Editing an antibody Fv against a Rhodotorula cupin protein

The target is the (S)-ureidoglycine aminohydrolase cupin domain-containing protein from Rhodotorula, or possibly one domain of it.

Target sequence: MSTTQTIQITKAVASQPLIDGFPGGQLLDFAAFPSSSGPATAGVYRNLGNVPQFDVAGYPEDEFKYVIDGEMAVVQGGKEMVALAGDLVYIPKGAAFTVLPTVFTAVFFSARAPAFTKAPRFSAQL

Starting antibody Fv: VH: EVQLEESGGGLVTPGGSLRLSCAASGYTFDSGMLSWVRQTPEKRLEWVAFIIPLINSMSYPDTVKGRFTISRDDAKNTLYLQMSSLQSEDTAMYYCTRDDFTDGYYWGRGTTLTVSS VL: QAVVTQESALTTSPGETVTLTCRSSTGAITEDTFRNWVQEKPDHLFTGLIGARNNRFAGVPVRFSGSLIGGKAALTITGAQTEDEAIYFCALLTVVSIVFGGGTKLTVL

All structures and binding outcomes here are computed predictions, not measurements.

The first variant makes the edit VH G32N in CDR-H1 (numbering is sequential along each chain). Predicted binding improves. The glycine only grazes target G21, whereas asparagine hydrogen-bonds to the backbone of target D20 and G21 and to R121. Its amide can both donate and accept hydrogen bonds, which probably lets it bridge these separate stretches of the target. VH M58 also settles against target A57. This variant becomes the parent.

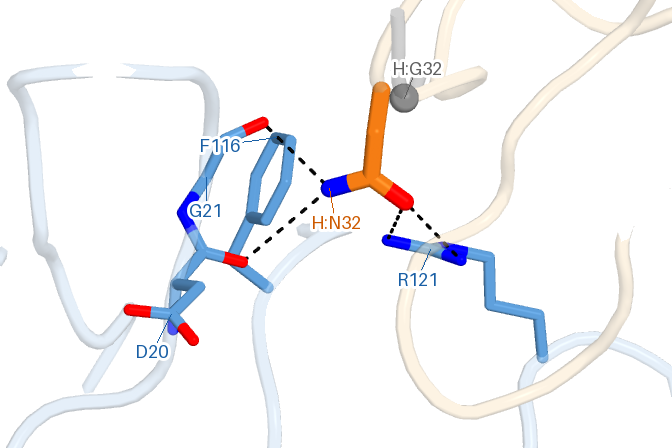
VH G32N beside target D20, G21 and R121, with the old side chain in gray, the new one in orange and target residues in blue. In every panel, a dashed line is a polar contact in that particular model; the description keeps to bonds found in a majority of the models.

With VH N56Y, in CDR-H2, modelled target engagement is comparable to the parent's. Both residues make a backbone-to-backbone hydrogen bond with target A57 and touch P60. Tyrosine gives up a hydrogen bond to the target G58 backbone and lies against A57 and G58, apparently an even trade. The parent keeps asparagine.

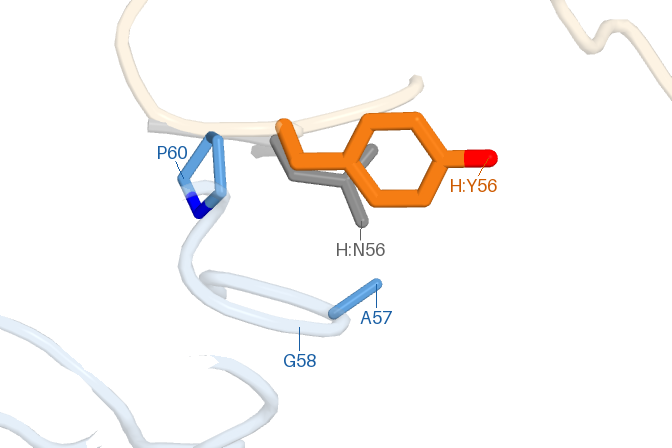
VH N56Y beside target A57, G58 and P60.

The VH I52V variant, also in CDR-H2, is essentially unchanged in predicted binding. Valine is one carbon smaller but still meets target F22. The pose shifts and VH N32 loses its hydrogen bond to target R121, without evident cost. Isoleucine stays.

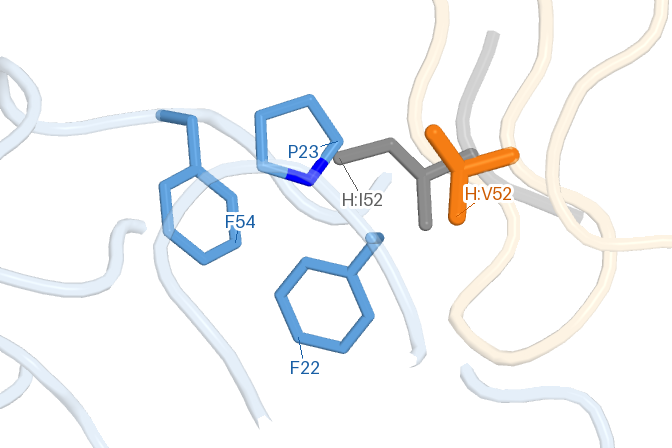
VH I52V beside target F22, P23 and F54.

The binder with VH G26A, in CDR-H1, is a stronger predicted hit than the parent. Glycine brushes target F122, alanine brushes L126, and VH F101 loses contact with target P23, so the contacts do not explain the gain. Alanine may restrain a flexible backbone, but that is conjecture. This variant is the new parent.

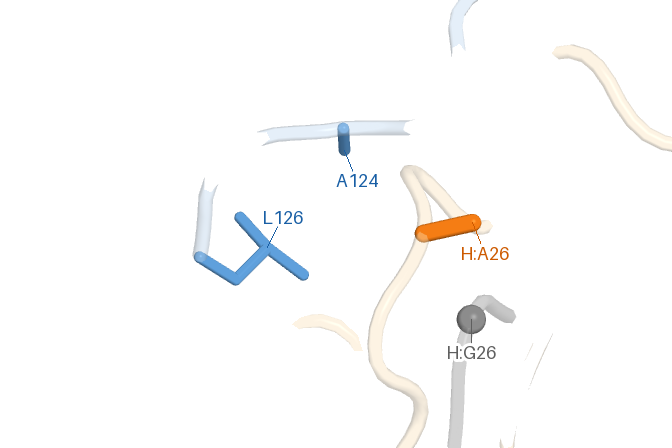
VH G26A near target A124 and L126.

According to the model, VH I52E likely diminishes binding greatly. Isoleucine rests against target F22, while with glutamate no reliable pose emerges, so there are no new contacts to inspect. Since valine is tolerated here, the likely problem is placing a charge against a hydrophobic ring. The edit is dropped.

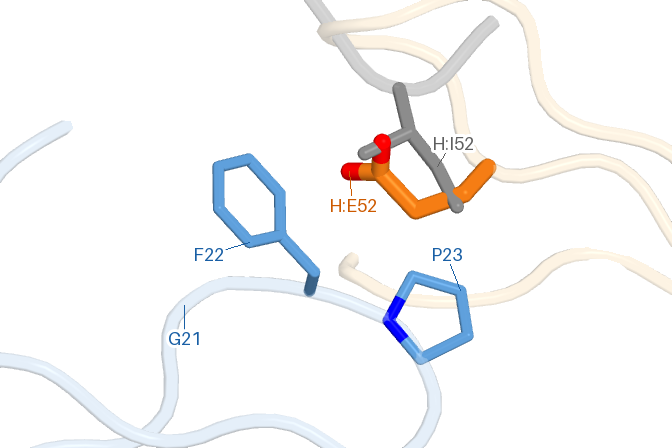
VH I52E near target G21, F22 and P23.

After VH S57N, in CDR-H2, predicted binding remains comparable. Serine and asparagine each hydrogen-bond to the backbone of target D55, so either small polar residue seems adequate. The parent keeps serine.

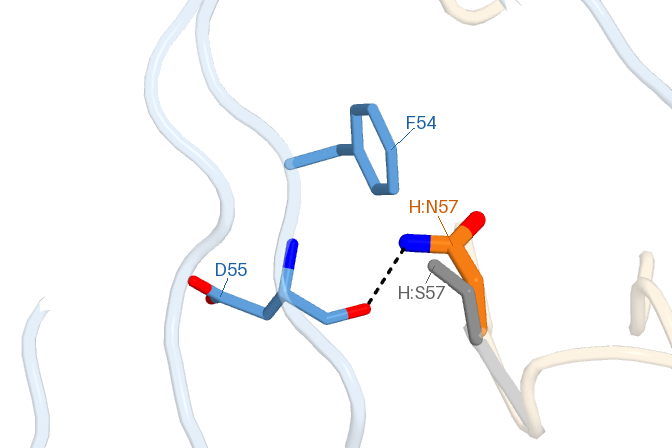
VH S57N beside target F54 and D55.

With VH D100E, in CDR-H3, modelled engagement falls far below the parent's. Aspartate lies against target R121, forming a salt bridge and a backbone hydrogen bond with it. Glutamate has the same charge but holds no lasting target contact, and VH N32 loses its hydrogen bonds to target D20, G21 and R121. One extra methylene appears to disturb the whole local network. Aspartate stays.

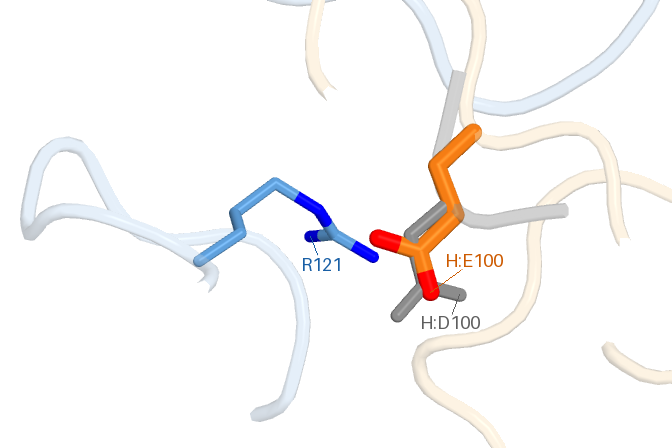
VH D100E near target R121.

The VH A26E variant is predicted to bind about as well as the parent. A faint touch on target L126 gives way to closer contact with F122. Both alanine and a long, charged side chain are accepted, suggesting that this position has no tight pocket to fill. The parent retains alanine.

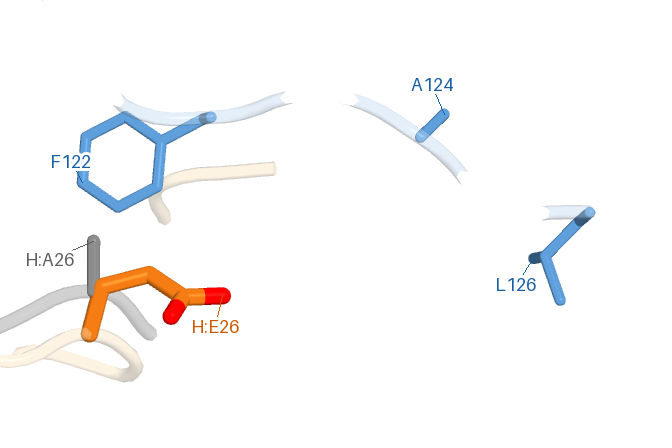
VH A26E near target F122, A124 and L126.

The binder with VH D100Q is a far weaker predicted hit than the parent. Glutamine keeps none of aspartate's contacts with target R121, and the pose moves. VH D30 lets go of target A115 and R121, and VH N32 loses its bond to the D20 backbone. New contacts, from VH M33 and VH I52 to target P23 and from VH S57 to target F54, do not compensate. Glutamate and glutamine differ in charge but share their extra length, which points to fit as the common problem. The edit is discarded.

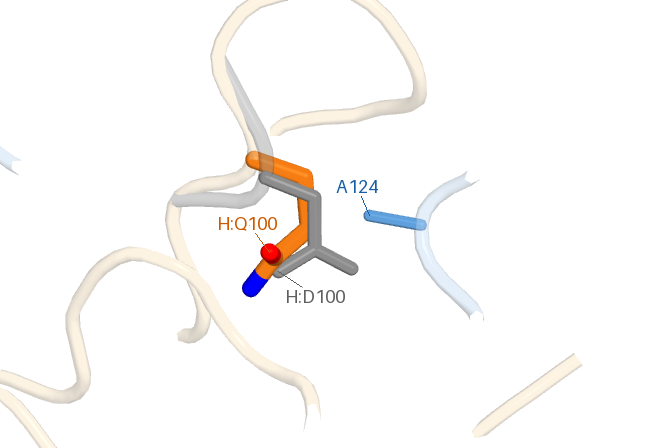
VH D100Q with target A124, the old binder overlaid on the new pose.

By the model's account, VL F34H, in CDR-L1, likely enhances binding. Phenylalanine has no persistent target contact, whereas histidine sits against target D20 and P23. Its smaller, polar ring may better suit a spot with both an acid and a proline. VH M33 gains contact with target P23, VL V95 with F22, and VL V96 with P52, so the benefit may be spread across the interface. Meanwhile VL L93 leaves target P23 and VH D100 loses its salt bridge to target R121, further evidence that this aspartate offers more than charge. This variant becomes the parent.

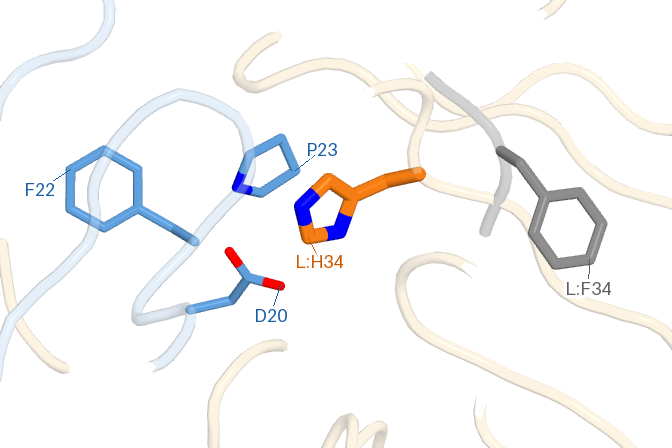
VL F34H beside target D20, F22 and P23, the old binder overlaid on the new pose.

After VH L54Y, in CDR-H2, predicted binding deteriorates. Leucine nestles among target F22, L27 and F116; tyrosine keeps L27 and F116 but loses F22. A branched aliphatic side chain seems to fill this hydrophobic patch better than a long, flat ring. Leucine is retained.

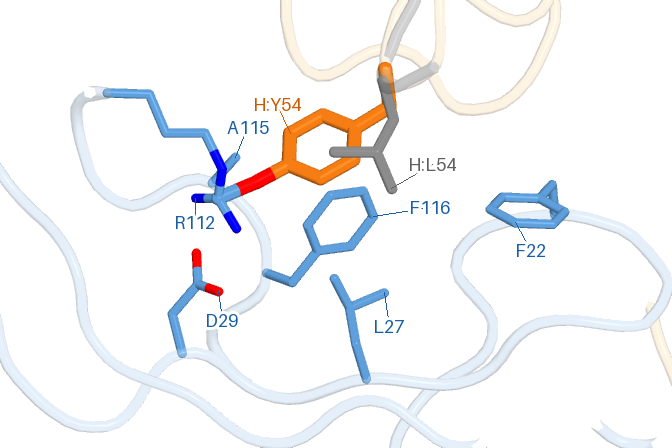
VH L54Y beside target F22, L27 and F116.

With VL V95F, in CDR-L3, modelled engagement is reduced relative to the parent. Valine touches target F22, V51 and F54, while phenylalanine reaches V51 and P52 and misses both aromatic rings. VL L93 regains target P23, but VH M33 loses it, and VL H34 parts from target D20 and P23. The ring is probably too bulky to preserve the surrounding fit. Valine stays.

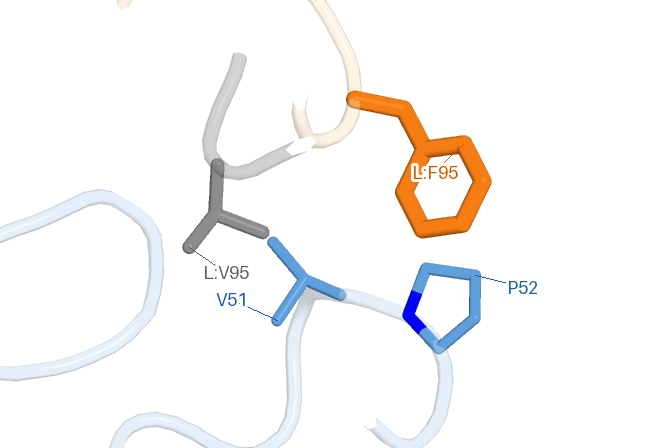
VL V95F beside target V51 and P52, the old binder overlaid on the new pose.

The neighbouring edit, VL V96I, leaves predicted binding effectively unchanged. Both side chains rest against target P52 and F54, and the added carbon finds no new partner. The parent keeps valine.

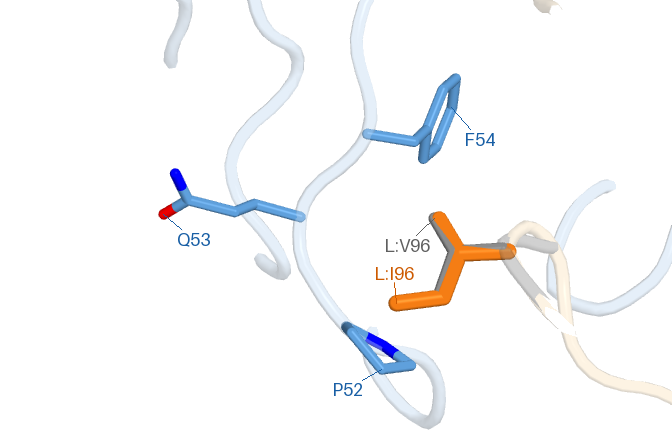
VL V96I beside target P52, Q53 and F54.

The binder with VL A52Q, in CDR-L2, is a predicted hit comparable to the parent. Alanine scarcely reaches target D20, and glutamine hydrogen-bonds to it. The bond may only just repay the cost of ordering a flexible side chain and displacing water. The edit is not kept.

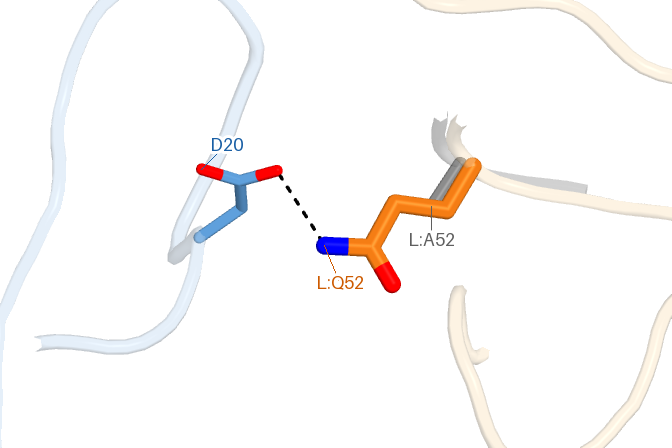
VL A52Q beside target D20.

The best design overall carries VH G32N, VH G26A and VL F34H. Its predicted binding is far better than the starting design's, and its interface is modelled with confidence.

Final sequence: VH: EVQLEESGGGLVTPGGSLRLSCAASAYTFDSNMLSWVRQTPEKRLEWVAFIIPLINSMSYPDTVKGRFTISRDDAKNTLYLQMSSLQSEDTAMYYCTRDDFTDGYYWGRGTTLTVSS VL: QAVVTQESALTTSPGETVTLTCRSSTGAITEDTHRNWVQEKPDHLFTGLIGARNNRFAGVPVRFSGSLIGGKAALTITGAQTEDEAIYFCALLTVVSIVFGGGTKLTVL

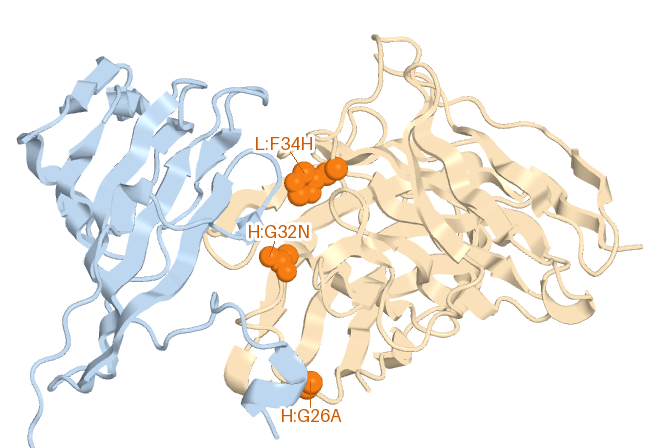
The whole final complex, with the target in pale blue, the binder in pale orange and side chains that differ from the start as orange spheres.

The predictions favor compact aliphatic side chains around target F22 and its hydrophobic neighbours L27, V51, F54 and F116. That means isoleucine or valine at VH 52, leucine at VH 54 and valine at VL 95, supported by VH I55 and by valine or isoleucine at VL 96. Charge at VH 52 and the larger rings tried at VH 54 and VL 95 are best avoided.

Around target D20, G21 and R121, the predictions favor precisely fitted polar residues: asparagine at VH 32, histidine at VL 34, and aspartate at VH 100, where the longer glutamate and glutamine are strongly disfavored. In the final model, VL R53 forms a salt bridge with target D20, VH D103 forms one with R121, and VH F101 covers target D20 to F22, though these positions remain untested by edits. VH 56 and VH 57 are more forgiving, keeping their bonds to the target backbone through the substitutions tried, and VH 26 is predicted to do better with alanine or glutamate than with glycine.